Antibody designs against a DUF1858 domain

The target was a DUF1858 domain-containing protein from Bacillota, and the sequence used may represent just one domain of it.

Target sequence: MKKITENTKIIEVLKMDPNTAEIFFEFGMHCIGCPHASGESLGQASRAHGVDTDLLIEKLNEYFSH

The binder was an antibody Fv with a heavy chain (HC) and a light chain (LC), each numbered sequentially from its first residue.

Starting design: VH: QVQLQESGPGLVKPSETLSLTCTVSGGSINGRRYSWGWIRQPPGKGLEWIGSINHSGITRYNPSLKSRVTISVDTSKNQFSLKMNSMTAADTAVYYCARIARLRVSRSPGRPAFVFEYWGQGTLVTVSS VL: QSALTQPPSVSGAPGQRVAISCTGSSANIGGGANVHWYQQLPRTAPKLLIYGTYNRPSGVPDRFSGSQSGTSASLVITGLQPEDEADYFCQSFDYGQNTRVFGTGTKVTVL

The site on the target centred on a helix running from P18 to F27, where acidic E22 and E26 lay among hydrophobic I23 and F25. Neighbouring loops and a helix bearing K59, E62 and Y63 completed the surface. All structures and effects on binding described here were computed, not measured. Each design was made from, and compared with, the current lead, which at first was the starting design.

Design 1. The swap HC S35M replaced a CDR-H1 serine that hydrogen-bonded to target E26. The design ranked lower. Its position on the target could not be modelled with confidence, so any explanation is tentative, but a longer, nonpolar side chain may be a poor neighbour for a carboxylate.

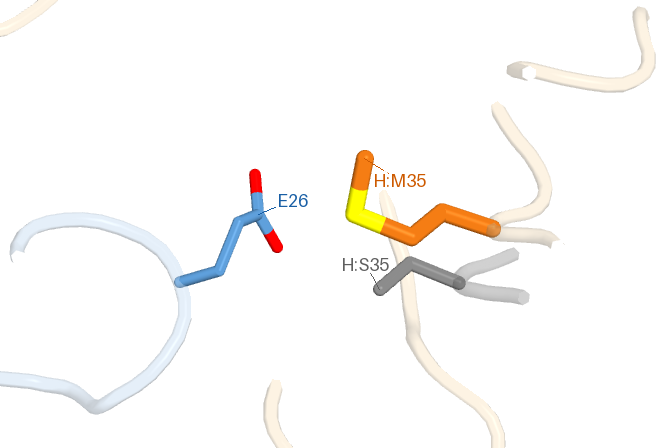
HC S35M beside target E26, with the old side chain in gray, the new one in orange and target residues in blue. The close-ups each come from a single predicted structure, whose polar contacts are dashed; only those that persist from model to model count as bonds in the text.

Design 2. In CDR-H2, HC R60 lay against target F25 and G28 and hydrogen-bonded to the F25 backbone. The swap R60V was predicted to be tolerated, with no real gain, and was not kept. Valine still touched F25, while HC R104 gained a hydrogen bond to the backbone of target H66. Nonpolar contact with F25 may have been enough here.

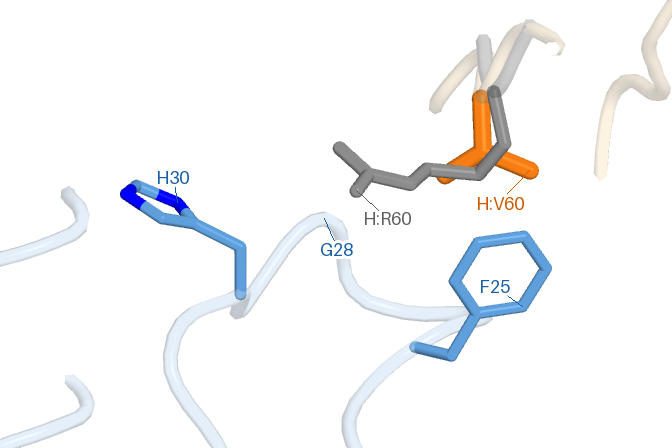
HC R60V with target F25, G28 and H30.

Design 3. LC R100D reversed the charge of a CDR-L3 arginine that formed salt bridges with target E22 and E26 and packed against E22 and F25. This design ranked far lower. No reliable pose emerged, but an aspartate facing these glutamates would be expected to turn attraction into repulsion.

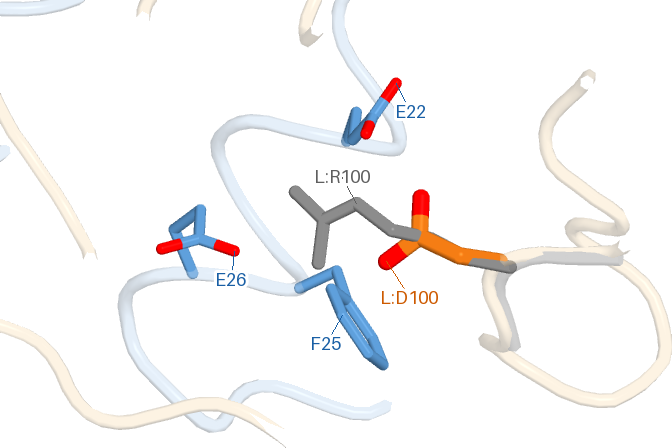
LC R100D, overlaid on the earlier pose, with target E22, F25 and E26.

Design 4. LC G32, in CDR-L1, used its backbone to hydrogen-bond to target N19. The swap G32P was predicted to be damaging. The pose was uncertain, though proline's restricted backbone could plausibly have distorted a loop that relied on glycine's freedom.

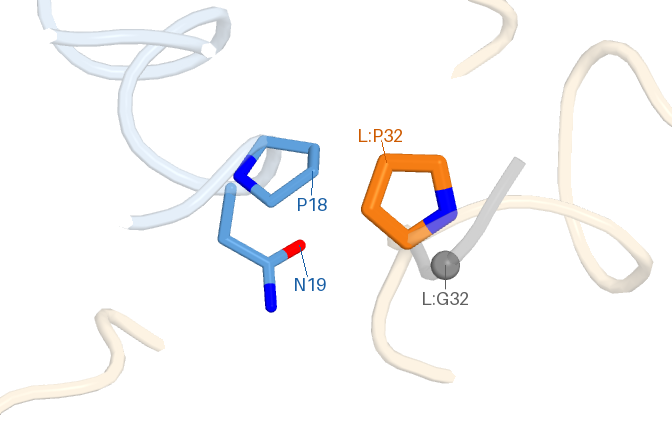
LC G32P near target P18 and N19.

Design 5. HC P112F changed a CDR-H3 proline that rested on target Y63 and H66. The modelled interface improved greatly, and this design became the current lead. Phenylalanine contacted both I23 and Y63, and HC R111 gained a backbone-to-backbone hydrogen bond with Y63. The larger ring probably filled a hydrophobic patch between the target's helices that proline could not span.

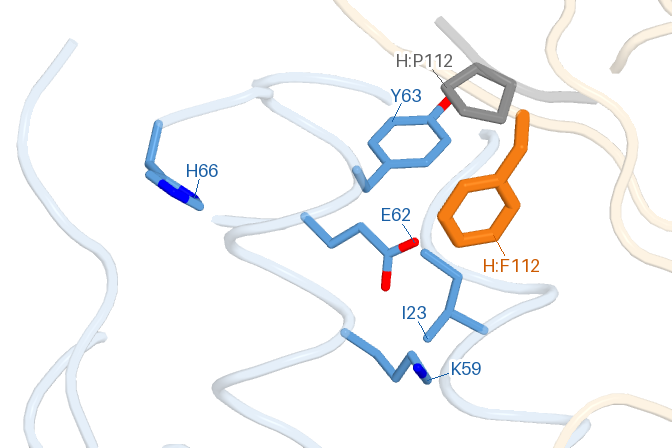
HC P112F among target I23, K59, E62, Y63 and H66.

Design 6. LC R100Q put a neutral amide in place of the arginine that paired with target E22 and E26 and lay against F25. The modelled interaction got much weaker. Glutamine managed only a hydrogen bond to E22; elsewhere, HC F112 lost target I23 and LC Y95 lost its bond to the target P18 backbone. Together with design 3, this suggested that the position needed positive charge, and that merely avoiding repulsion was insufficient.

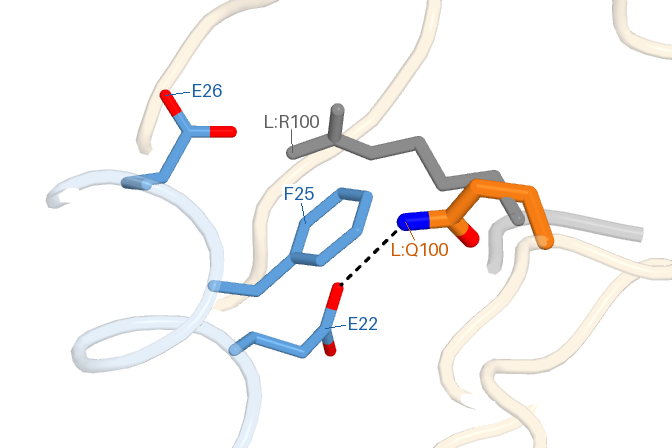
LC R100Q with target E22, F25 and E26.

Design 7. LC G32S added a small side chain to the glycine whose backbone bonded to target N19. The design ranked lower. That hydrogen bond survived, so the contacts did not explain the result. Since proline also fared poorly, the loop may have needed a backbone shape most accessible to glycine.

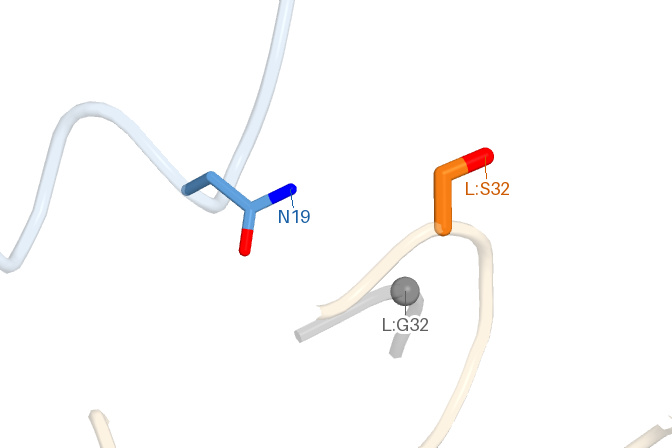
LC G32S beside target N19, with the old binder overlaid on the new pose.

Design 8. With HC S35Y, an aromatic ring replaced the serine hydrogen-bonded to target E26. The modelled interface deteriorated. Tyrosine pressed against E26 without that bond. HC R60 gained bonds to the target backbone, but HC N54, I58 and F112 lost contacts with target E26, F27 and I23, respectively. As with methionine, uncharged bulk seemed to fit badly here.

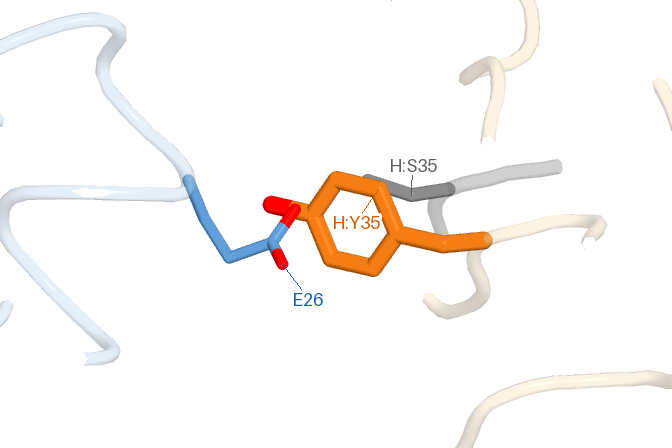
HC S35Y beside target E26.

Design 9. LC Y95, in CDR-L3, covered target P18 and A21 and hydrogen-bonded to the P18 backbone. The swap Y95T was predicted to be advantageous and was carried into the current lead. Threonine only grazed A21, while LC R100 gained packing against target E22. Removing the ring may have let the loop settle better against the helix, although the contacts offered only this hint.

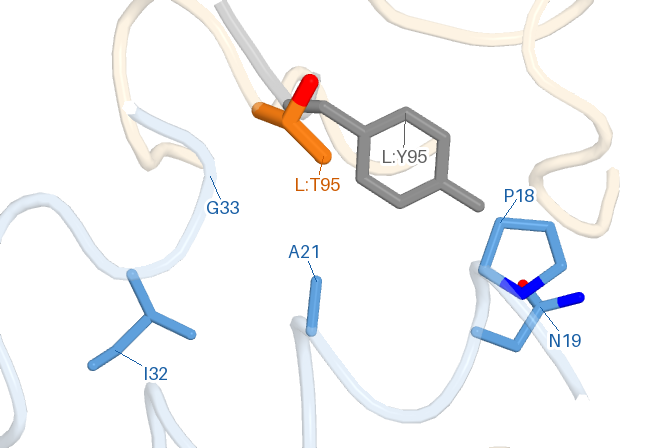
LC Y95T with target P18, N19, A21, I32 and G33.

Design 10. LC N34P altered a CDR-L1 asparagine that lay against target N19 and hydrogen-bonded to it through both backbone and side chain. The swap was predicted to be severely damaging. Proline still touched N19 but made neither bond. It has no backbone NH or polar side chain, which probably explained the loss, and new contacts by HC R32 and R111 did not compensate.

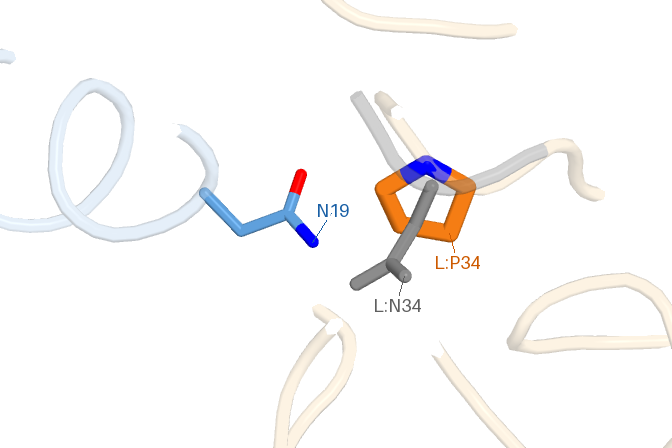
LC N34P beside target N19.

Design 11. HC S35K and LC A33K were introduced together. The serine had hydrogen-bonded to target E26, and the alanine had only brushed target N19. The ranking was essentially unchanged, and neither swap was kept. HC K35 formed a salt bridge with E26 and LC K33 reached target P18, but HC N54 lost its bond to the E26 backbone. Lysine's charge may have offset the cost of bulk at HC 35, though the paired swap left that unresolved.

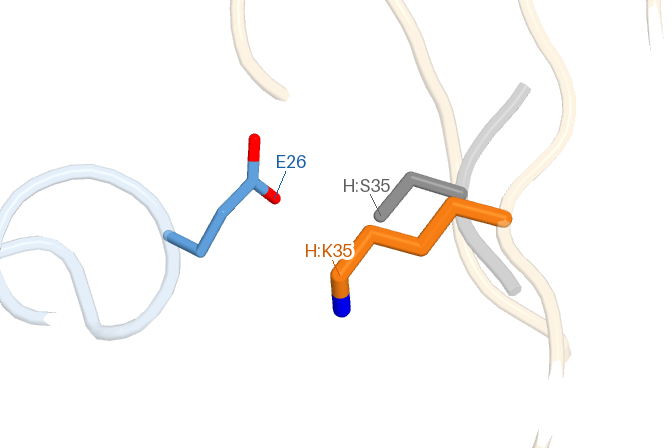
HC S35K beside target E26.

Design 12. HC F112L replaced the ring spanning target I23 and Y63, and LC G31A changed a glycine at the edge of target P18. The design ranked much lower. Leucine kept Y63 but lost I23, while alanine remained in marginal contact with P18. Poorer filling of the hydrophobic patch was a plausible cause, but the loss of a CDR-L1 glycine could also have contributed.

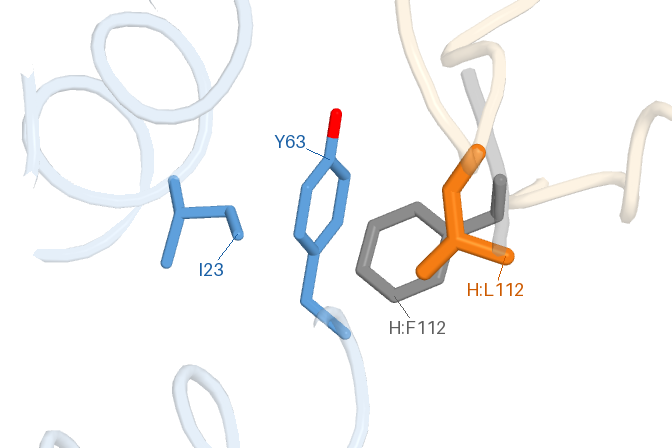
HC F112L with target I23 and Y63.

Design 13. HC R111K and HC F114I both altered CDR-H3. The arginine had packed against and hydrogen-bonded to target Y63 and S65, and the phenylalanine had covered target E22, I23 and E26. The modelled interaction got stronger, and the current lead took on both swaps. Lysine formed a salt bridge with target D17 while still touching Y63, and isoleucine kept the ring's partners. HC R32 also gained contacts with target D52 and L55. Charge pairing with D17 may have helped, but this design alone could not separate the swaps.

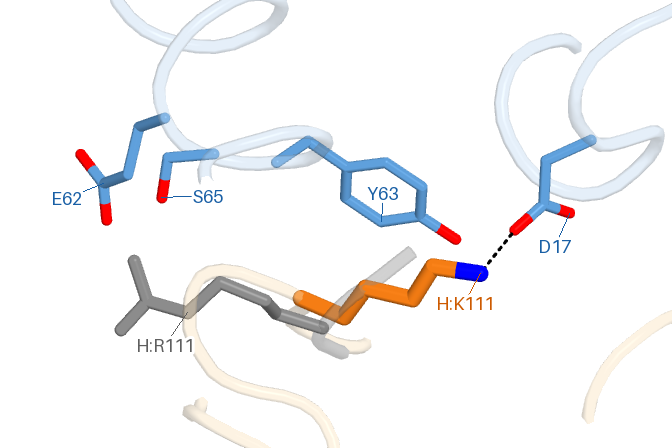
HC R111K with target D17, E62, Y63 and S65.

Design 14. HC R102, in CDR-H3, formed a salt bridge with target E26 but also sat near the like charge of target K59. With the swap R102S, the design ranked lower. Serine hydrogen-bonded to K59, but the salt bridge was gone, as were CDR-H2 contacts with target F27, V51 and D52. The attraction to E26 apparently outweighed any repulsion from K59.

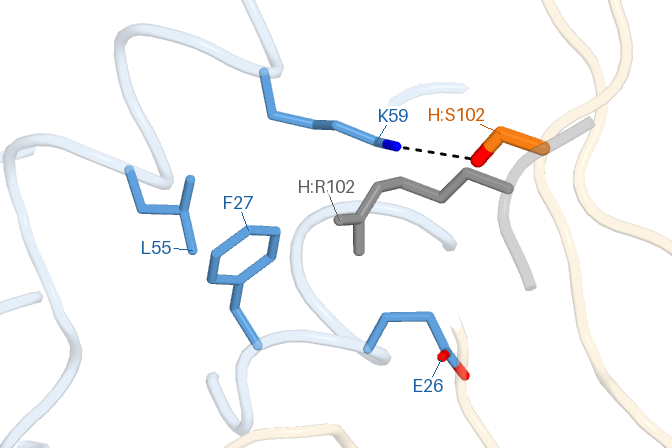
HC R102S among target E26, F27, L55 and K59.

Design 15. HC R104A removed a salt-bridge partner of target E62, and LC F93L replaced a ring lying over target A21, E22 and F25. The modelled interface deteriorated sharply. Alanine made no consistent contact and leucine lost A21. The binder also shifted, taking HC W49 off target F25 and HC R32 away from D52 and L55. Either swap, or both, could have unsettled the pose.

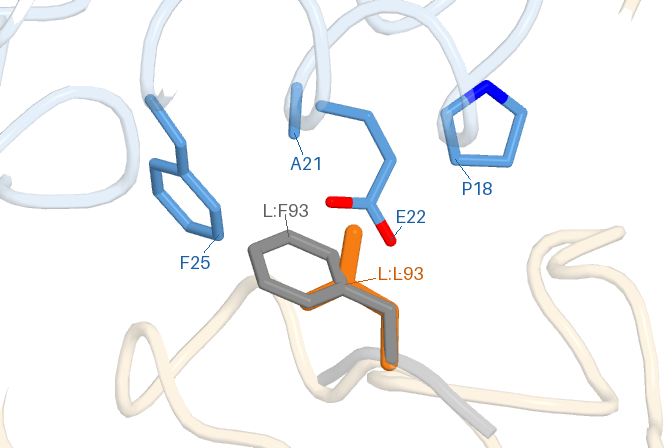
LC F93L with target P18, A21, E22 and F25, with the old binder overlaid on the new pose.

Design 16. HC F112D put a carboxylate in place of the ring that now contacted target I23, K59 and Y63. The modelled interaction became far weaker. Aspartate touched only Y63, and HC R32 and H55 lost their bonds to target D52. Despite the nearby K59, a short, charged side chain seemed ill suited to this largely hydrophobic patch.

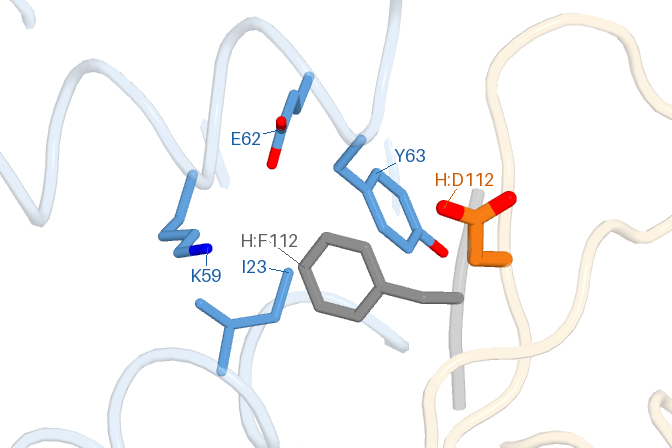
HC F112D among target I23, K59, E62 and Y63.

Design 17. HC S35A and HC R104N were combined. By now the serine scarcely touched target E26, while the arginine still paired with target E62. The swaps were predicted to be tolerated, and the current lead stayed as it was. Alanine made no lasting contact and asparagine only skimmed E62. That salt bridge therefore looked dispensable, which cast suspicion on LC F93L in design 15 without proving it responsible.

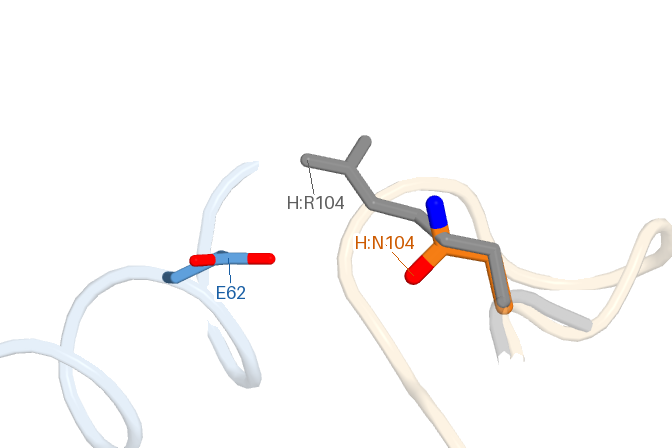
HC R104N beside target E62.

Design 18. HC I114F restored the original ring in place of the isoleucine packed against target E22, I23 and E26. The design ranked about level with the current lead and was not adopted. Phenylalanine contacted the same residues, so either hydrophobic side chain seemed adequate. This reversal also pointed to HC R111K as the main source of the gain in design 13.

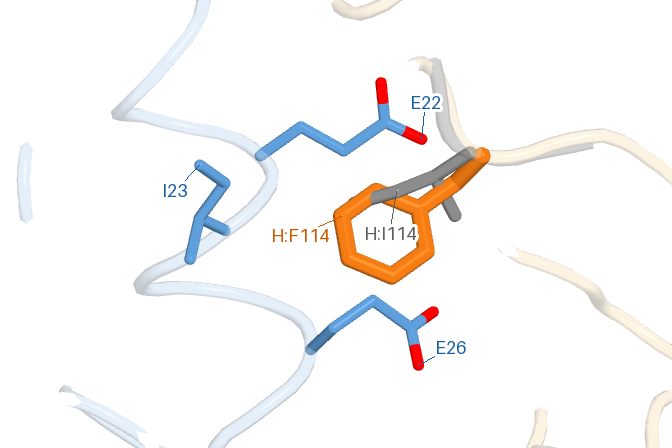
HC I114F with target E22, I23 and E26.

The best design overall was design 13, which carried HC R111K, P112F and F114I together with LC Y95T. It ranked far higher than the starting design, and its interface was predicted with confidence.

Final design: VH: QVQLQESGPGLVKPSETLSLTCTVSGGSINGRRYSWGWIRQPPGKGLEWIGSINHSGITRYNPSLKSRVTISVDTSKNQFSLKMNSMTAADTAVYYCARIARLRVSRSPGKFAIVFEYWGQGTLVTVSS VL: QSALTQPPSVSGAPGQRVAISCTGSSANIGGGANVHWYQQLPRTAPKLLIYGTYNRPSGVPDRFSGSQSGTSASLVITGLQPEDEADYFCQSFDTGQNTRVFGTGTKVTVL

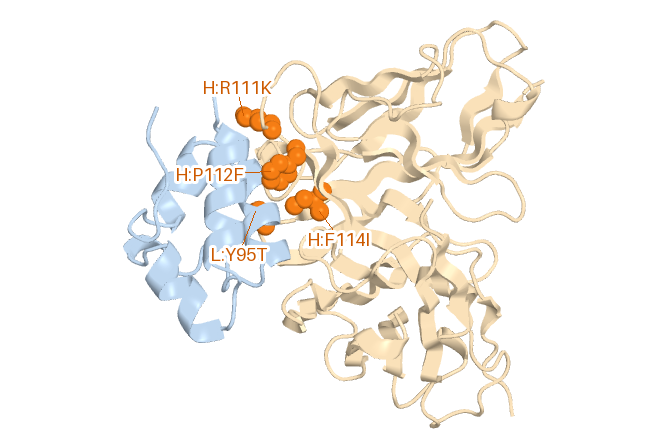
The whole final complex, with the target in pale blue, the binder in pale orange and side chains that differ from the start as orange spheres.

Against this target, the predictions favoured positive charge facing the acidic helix: arginine at LC 100 for target E22 and at HC 102 for E26, with lysine at HC 111 reaching target D17. They also favoured phenylalanine at HC 112, across target I23 and Y63, and a hydrophobic residue, isoleucine or phenylalanine, at HC 114. Around target N19, they preferred glycine at LC 32 and a hydrogen-bonding asparagine at LC 34. Threonine suited LC 95 better than tyrosine, and the LC F93 ring over target A21 and F25 appeared worth keeping, though it was never changed alone. HC 60 and 104 looked more permissive.

The predictions argued against removing the positive charge at LC 100 or HC 102, placing a small or acidic residue at HC 112, putting uncharged bulk at HC 35, and introducing proline into CDR-L1 where it met target N19.